Antibody variants against an Anoxybacillus DUF5071 protein

A glutamate on a helix of the target, a DUF5071 domain-containing protein from Anoxybacillus, meets three residues of the starting antibody Fv at once: an arginine, a tyrosine and a proline. Every structure and outcome here is a computed view of the interface, not a laboratory measurement.

Target: MELSEVKRLMKNLSWNMPQEVQLSAIRELTTIDDEYTPLLIQDTEKHCWENAVKVLNKIGYPRNRLAIPCLIELMQDMNWPGVPTAIEILKSIDKSVIVPHIEASLIKAAEDDDRMWIGGIQRLIDILQISESDFHDKEVYKLLKLSDW

Starting antibody: VH: EVQLVESGGGLVQPGGSLRLSCAASGFTLSYYDMNWVRQAPGKGLEWVGEIEMLVFGSTTHYAESVKGRFTISRDDSKNSLYLQMNSLKTEDTAVYYCARLGPYPSPNKEKPQPKQPWGQGTTVTVSS VL: DIVMTQTPLSLSVTPGQPASISCKSSQSHPLADDIKYLNWVLQKPGQSPQRLIYEGSNRDSGVPDRFSGSGSGTDFTLKISRVEAEDVGVYYCMQGVEFPTFGQGTKLEIK

Predicted starting complex, target first:
Amino acid sequence: MELSEVKRLMKNLSWNMPQEVQLSAIRELTTIDDEYTPLLIQDTEKHCWENAVKVLNKIGYPRNRLAIPCLIELMQDMNWPGVPTAIEILKSIDKSVIVPHIEASLIKAAEDDDRMWIGGIQRLIDILQISESDFHDKEVYKLLKLSDW
Amino acid sequence: EVQLVESGGGLVQPGGSLRLSCAASGFTLSYYDMNWVRQAPGKGLEWVGEIEMLVFGSTTHYAESVKGRFTISRDDSKNSLYLQMNSLKTEDTAVYYCARLGPYPSPNKEKPQPKQPWGQGTTVTVSS
Amino acid sequence: DIVMTQTPLSLSVTPGQPASISCKSSQSHPLADDIKYLNWVLQKPGQSPQRLIYEGSNRDSGVPDRFSGSGSGTDFTLKISRVEAEDVGVYYCMQGVEFPTFGQGTKLEIK
């Protein structure tokens, strides 16, 4: 499926579309190349994200592996559309795959001084039962303390 | 106060070796993908290679023109990046920069992207 | 490999006049035509390169609003609405999909 067709279908993920249009877009987008999976979140708006994360869930691991950073980025606000489903996707993936992405996201959140995102990642880690011993870099784990400002 | 400072450039004969250093201050090098970029006299910018951030295993990648001759490494205790250049050729003559060239696109369109620091460069001249 | 082709390679502009620089990717990667991976870099005389525009259209901190970036497909454009003396230097487009690749550069000079 060509990129222009993928972008056209992504517009149909919007809450504002008729329900059947949304469902059709979800079904068709499950066939996209793995390399396009991050676009479902990166190139869409909040009103698409609940359906975008449903597409990623239907695609499943390992095909959705390239979107893992995008799913963790949704933790910037735990009230954002798609967050509950994003957490379920991440929970279904082995810790050894998720932890490096959590570490990379914490580094970025700290550089951005995004305390809400650090707090969201702390909540995610608790839900996934990830501990300090699971981290590759213990100095990165310490960045979680910045949420207590 | 984020800074990158290259050193170790100089004059070397074809077939020789040279090691460049890049000292970082104001940020932790191992948290980022780091790059070497070069610029031959009167020419444009050419990517040389990268080392990935520590949490993804510090994997290295190289431009085809230097693969097998150049090696990138990092010393986390010194917060320093290195470029080992072997079997040097006259076409390797350039100013060499270290740079942080990521970031990736983000769904949060309200956040500005982080800066991409570049060093001042160090000159390598390969001639008989 | 993605090749970035810039036109023109040299540009001489009267102060106060507009300038336009084009960049085209060879299109070999699924995301090669996504403007979000395109940066513009400026190297002023005697200086290191510095990012000017990121994600195709976002100005870096301190960059005047006379600079604008746009793109469609594999074609990207940097525009300067009114060239000033401080704008002299070499402009590079750069894409970062897999590994950074640079255009050849466009040298901007004042007439």
């Amino acid at each position: 499926m060509e990129l222009s067709e993928v972008k056209r279908l992504m517009k149909n993920l919007s809450w504002n579309m008729p329900q059947e249009v949304q469902l059709s877009a979800i079904r068709e987008l499950t066939t996209i190349d793995d390399e396009y999976t991050p676009l479902l979140i990166q190139d869409t708006e909040k009103h698409c994200w609940e359906n975008a994360v449903k597409v990623l869930n239907k695609i499943g691991y390992p095909r959705n592996r390239l979107a893992i950073p995008c799913l963790i980025e949704l933790m910037q606000d735990m009230n954002w559309p798609g967050v509950p489903t994003a957490i379920e996707i991440l929970k279904s993936i082995d810790k050894s795959v998720i932890v490096p992405h959590i570490e990379a996201s914490l580094i970025k959140a700290a550089e951005d001084d995004d305390r809400m995102w650090i707090g969201g990642i702390q909540r995610l880690i608790d839900i996934l039962q990830i501990s300090e011993s699971d981290f590759h870099d213990k100095e990165v784990y310490k960045l979680l303390k910045l949420s207590d400002w | 106060e984020v800074q990158l400072v290259e050193s170790g450039g100089g004059l070397v004969q074809p077939g020789g070796s040279l090691r460049l250093s890049c000292a970082a201050s104001g940020f932790t090098l191992s948290y980022y993908d780091m790059n070497w970029v070069r610029q031959a006299p009167g020419k444009g910018l050419e990517w040389v290679g990268e080392i990935e951030m520590l949490v993804f295993g510090s994997t290295t990648h190289y431009a085809e023109s230097v693969k097998g001759r150049f090696t990138i490494s990092r010393d986390d205790s010194k917060n320093s990046l290195y470029l080992q250049m072997n079997s040097l050729k006259t076409e390797d003559t350039a100013v060499y920069y270290c740079a942080r060239l990521g970031p990736y696109p983000s769904p949060n369109k309200e956040k500005p992207q982080p800066k991409q620091p570049w060093g001042q460069g160090t000159t390598v001249t390969v001639s008989s | 490999d993605i090749v970035m082709t810039q036109t023109p390679l040299s540009l001489s502009v009267t102060p106060g006049q507009p300038a336009s620089i084009s960049c085209k990717s060879s299109q070999s990667h699924p995301l090669a035509d996504d403007i979000k991976y395109l940066n513009w870099v400026l190297q002023k005389p005697g200086q290191s390169p510095q990012r000017l525009i990121y994600e195709g259209s976002n100005r870096d901190s301190g960059v005047p609003d006379r600079f604008s970036g746009s793109g469609s497909g594999t074609d990207f454009t940097l525009k300067i609405s009114r060239v000033e003396a401080e704008d002299v230097g070499v402009y590079y487009c750069m894409q970062g999909v897999e590994f950074p690749t640079f255009g050849q550069g466009t040298k901007l000079e004042i007439k």

H: and L: mark the antibody's heavy and light chains, each numbered sequentially, and target residues have no prefix. The glutamate is E111. Each trial alters the template, meaning the best design so far.

Problem: Do H:P105V and L:D34H together improve predicted binding?

Solution: Yes, predicted binding goes up, and both enter the template. In CDR-L1, the aspartate sits near a like charge, D43, whereas histidine hydrogen-bonds to D43 and rests against L39. In CDR-H3, proline only grazes Q42 and E73, while valine settles onto Q42, and neighboring H:Y104 gains contact with K108. Relief of charge repulsion is a plausible reason, but neither change is tested alone.

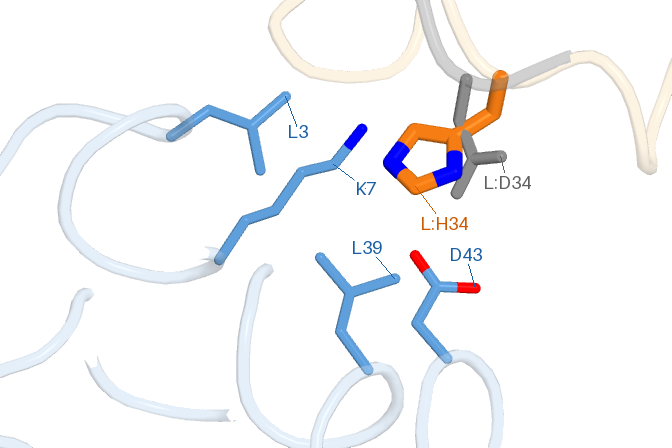
L:D34H beside L39 and D43, with the old side chain gray, the new one orange and target residues blue. Dashes in these pictures mark polar contacts in a single prediction; the text follows the consensus of the predictions, so the two can differ.

Problem: Does L:D33L give a stronger predicted binder, a weaker one, or no difference?

Solution: A stronger predicted binder, which becomes the template. This CDR-L1 aspartate hardly reaches L3 and K7, while leucine lies against L3. Pairing two nonpolar side chains probably helps, even though H:P114 loses its packing against E111.

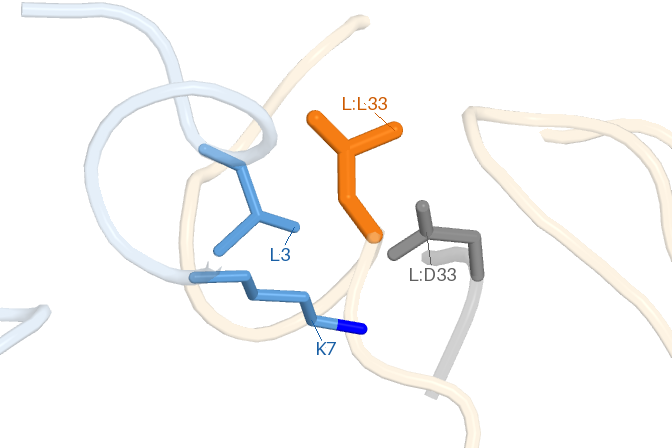
L:D33L with the target's L3 and K7.

Problem: Is H:Y104N predicted to weaken binding?

Solution: No, predicted binding looks about the same, and the template stays. The CDR-H3 tyrosine leans on K108, which the shorter asparagine only brushes. The salt bridge from H:K111 to D112 and the contact of L:L33 with L3 also go, while H:P114 returns to E111. The ring appears dispensable.

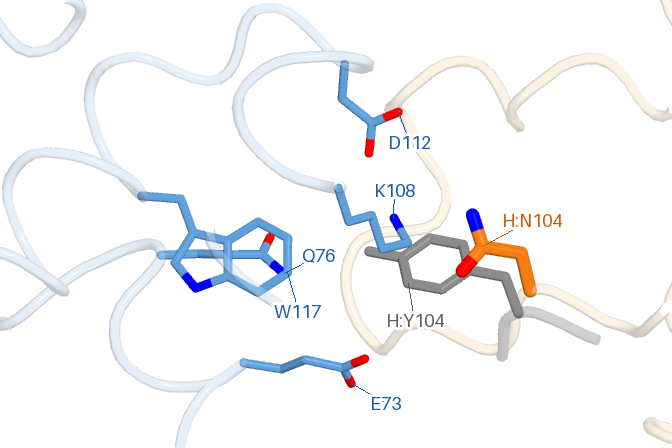
H:Y104N among Q76, K108, D112 and W117.

Problem: Does H:F56L tighten or loosen the modelled complex?

Solution: Neither, so the template keeps phenylalanine. In CDR-H2, its ring covers P100, H101 and A104. Leucine gives up H101 but holds P100 and A104, and H:V55 picks up A104 too. A smaller nonpolar side chain seems adequate here.

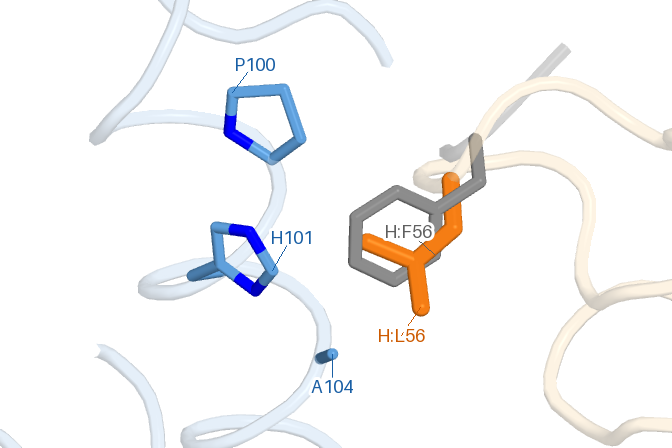
H:F56L with P100, H101 and A104.

Problem: Are H:S106L and L:L33V likely to reinforce the interaction?

Solution: No, they are predicted to undermine it, and both are dropped. The CDR-H3 serine skims E73 and Q76, whereas leucine presses against E73 and W117. On the light chain, valine still meets L3. H:P114 regains E111, but H:K111 loses its salt bridge to D112. Leucine may suit these charged surroundings poorly, though the cost cannot be assigned to either change.

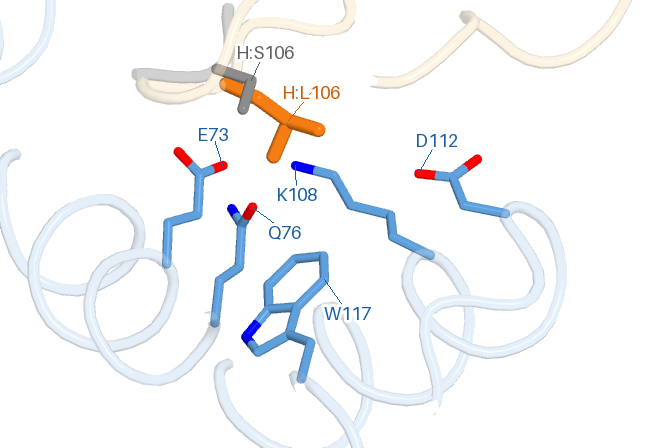
H:S106L among E73, Q76, D112 and W117.

Problem: Relative to the template, is H:P114Y a tighter or looser predicted binder?

Solution: Looser in the prediction, so proline stays. This CDR-H3 proline has only a glancing contact with E111, while tyrosine lies against both K108 and E111. The contacts do not explain the loss. Proline's rigid backbone may help shape the loop.

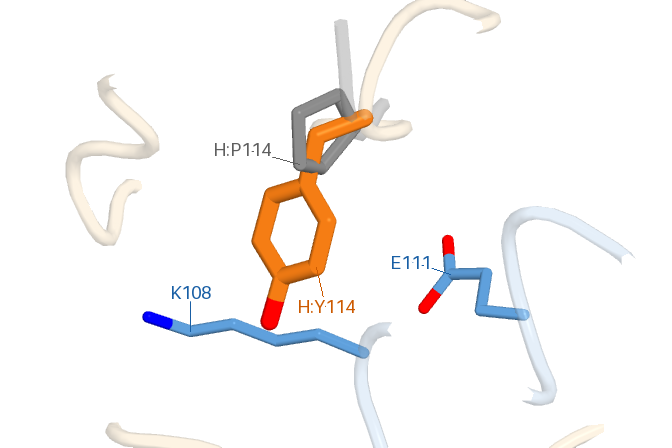
H:P114Y beside K108 and E111.

Problem: Do H:F56Q and H:R100H improve predicted binding?

Solution: No, predicted binding is far worse, and neither is kept. In the template, phenylalanine covers P100, H101 and A104, and the CDR-H3 arginine forms a salt bridge with E111. The variant cannot be placed reliably on the target, so its contacts are unknown. Glutamine is more polar than phenylalanine, and histidine is shorter than arginine and mostly uncharged, so either or both could be responsible.

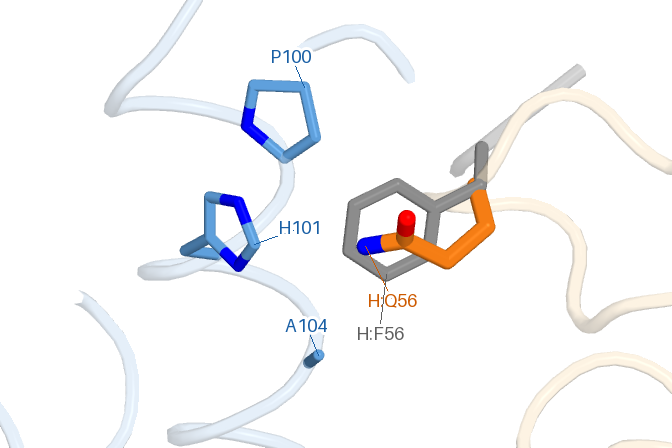
H:F56Q laid onto the template's pose, with P100, H101 and A104.

Problem: Where does H:P107I fall: stronger predicted binder, weaker, or unchanged?

Solution: A far stronger predicted binder, and the new template. The CDR-H3 proline sits against I41, W49 and E73. Isoleucine keeps these, adds Q42, C70 and L74, and makes a backbone hydrogen bond to E73. It probably fills this largely nonpolar pocket more fully, and it has the backbone NH that proline lacks. Elsewhere, H:S106 gains a hydrogen bond to E73 and H:L54 reaches D137, while L:Y37 loses its hydrogen bond to Q42.

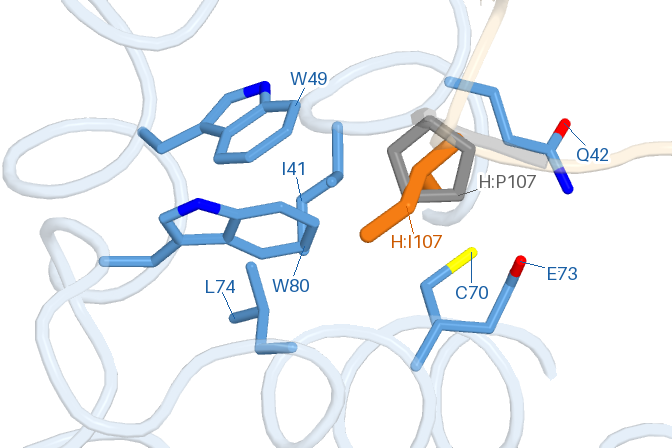
H:P107I among I41, Q42, W49, C70, E73 and L74.

Problem: Are H:V55W and H:V105Y predicted to weaken binding?

Solution: Yes, predicted binding falls steeply, and the template stands. The CDR-H2 valine meets only E103, whereas tryptophan spreads over P100, E103, A104, I107, H136 and V140. H:Y105 keeps valine's contact with Q42. H:Y31 gains D137 and H:I107 gains W80, but packing is lost between H:Y32 and E111, H:M53 and A104, and H:L54 and D137. One or both bulky rings may displace their neighbors.

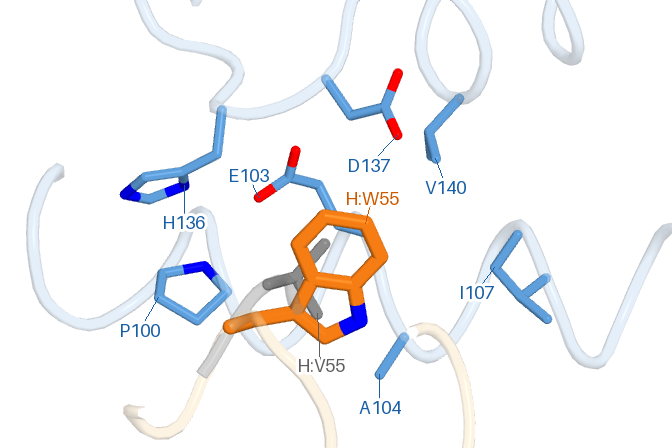
H:V55W with P100, E103, A104, I107, H136 and V140.

Problem: Do H:Y31L and H:K111Y tighten or loosen the modelled complex?

Solution: They loosen the modelled complex greatly and are discarded. The CDR-H1 tyrosine rests on I107 and V140, and the CDR-H3 lysine forms salt bridges with D112 and D114. No dependable arrangement emerges for the variant. Removing a positive charge beside two aspartates is a plausible cost, but so is losing the ring of H:Y31.

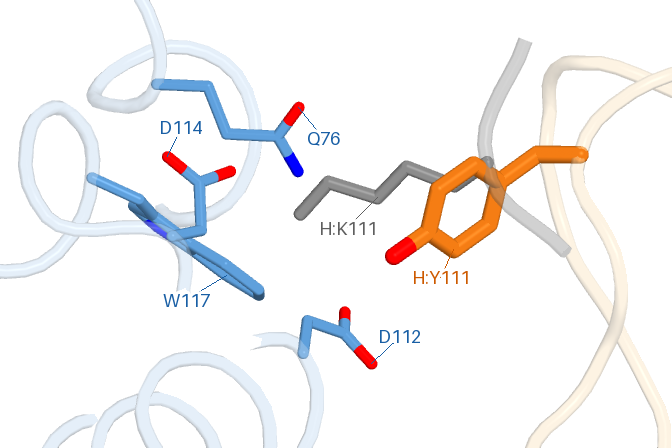
H:K111Y laid onto the template's pose, with Q76, D112, D114 and W117.

Problem: Is the interaction likely to be reinforced by H:V55F and L:K36L?

Solution: Yes, it is predicted to be reinforced, and both join the template. Phenylalanine extends valine's contact with E103 to P100, A104, I107 and V140. In CDR-L1, the lysine by now scarcely meets Q42 and D43, while leucine fits against both. H:Y31 gains a hydrogen bond to D137 and L:L31 contacts Y36, although H:M53 and H:F56 leave A104 and H:L54 leaves D137. Covering more nonpolar surface probably helps, but the two changes cannot be separated.

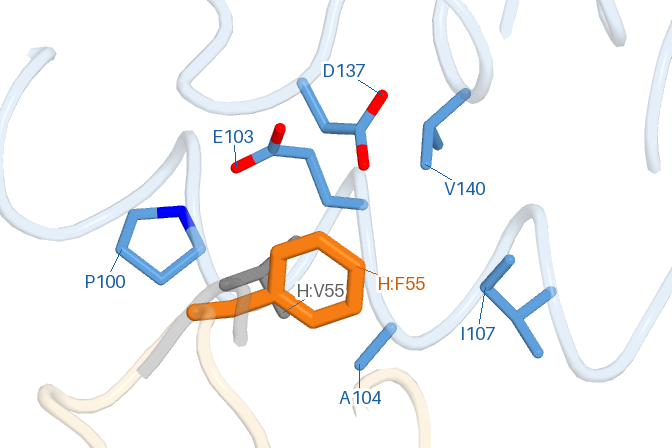
H:V55F with P100, E103, A104, I107 and V140.

Problem: Is the L:L33I variant predicted to bind more tightly or more loosely than the template?

Solution: Neither, as computed affinity roughly matches, and leucine remains. In this template leucine only grazes L3, and isoleucine sits more snugly against it. Either nonpolar side chain seems to serve.

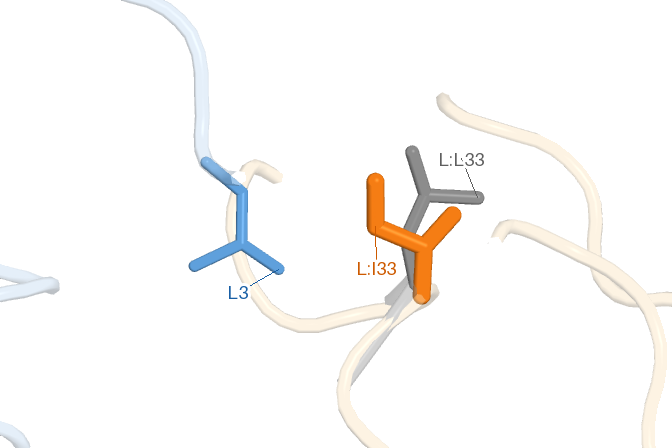
L:L33I beside the target's L3.

Problem: Does L:H34S improve predicted binding?

Solution: No, predicted binding stays about the same, and histidine is retained. Histidine contacts L3, L39 and D43, hydrogen-bonding to the last, while serine merely brushes L3 and L39. Since those contacts prove expendable, avoiding the original negative charge near D43 may matter more than bonding to it.

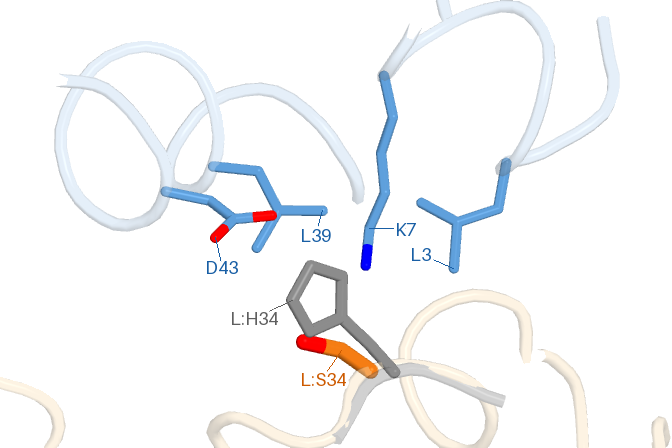
L:H34S with L3, K7, L39 and D43.

Problem: Does H:F55H count as a stronger predicted binder, a weaker one, or no different?

Solution: A weaker predicted binder, so phenylalanine stays. Histidine keeps E103 and meets D137 but lets go of P100, A104, I107 and V140, while H:M53 regains A104. A smaller, polar ring probably covers this mostly nonpolar patch less well.

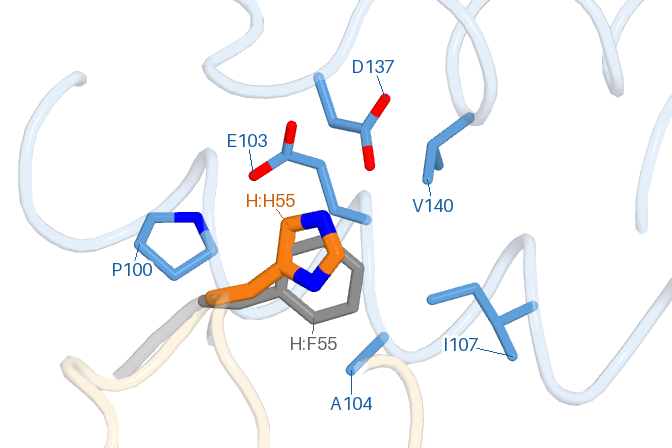
H:F55H with P100, E103, A104, I107, D137 and V140.

The best design overall carries H:V55F, H:P105V, H:P107I, L:D33L, L:D34H and L:K36L. It is predicted to bind far better than the start, with a confidently modelled interface.

Final antibody: VH: EVQLVESGGGLVQPGGSLRLSCAASGFTLSYYDMNWVRQAPGKGLEWVGEIEMLFFGSTTHYAESVKGRFTISRDDSKNSLYLQMNSLKTEDTAVYYCARLGPYVSINKEKPQPKQPWGQGTTVTVSS VL: DIVMTQTPLSLSVTPGQPASISCKSSQSHPLALHILYLNWVLQKPGQSPQRLIYEGSNRDSGVPDRFSGSGSGTDFTLKISRVEAEDVGVYYCMQGVEFPTFGQGTKLEIK

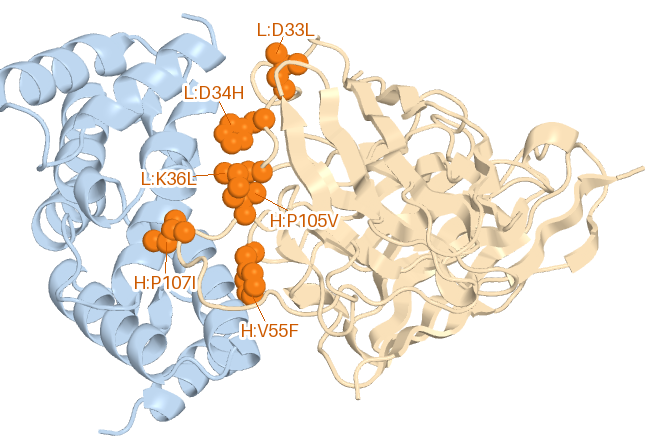
The whole final complex, with the target pale blue, the antibody pale orange and side chains that differ from the start as orange spheres.

The predictions favor isoleucine at H:107, in the pocket lined by I41, W49, C70 and L74, and phenylalanine at H:55, across P100, A104, I107 and V140. They accept phenylalanine or leucine at H:56, leucine or isoleucine at L:33, and histidine or serine at L:34. They also favor keeping the positive charges of H:R100 by E111 and H:K111 by D112 and D114, along with the ring of H:Y31, though each is tested only in a pair.

The predictions argue against aspartate at L:33 and probably L:34, histidine at H:55, tyrosine at H:114, and the pairings of H:V55W with H:V105Y and H:S106L with L:L33V. A larger side chain can touch more of this target and still lower predicted binding.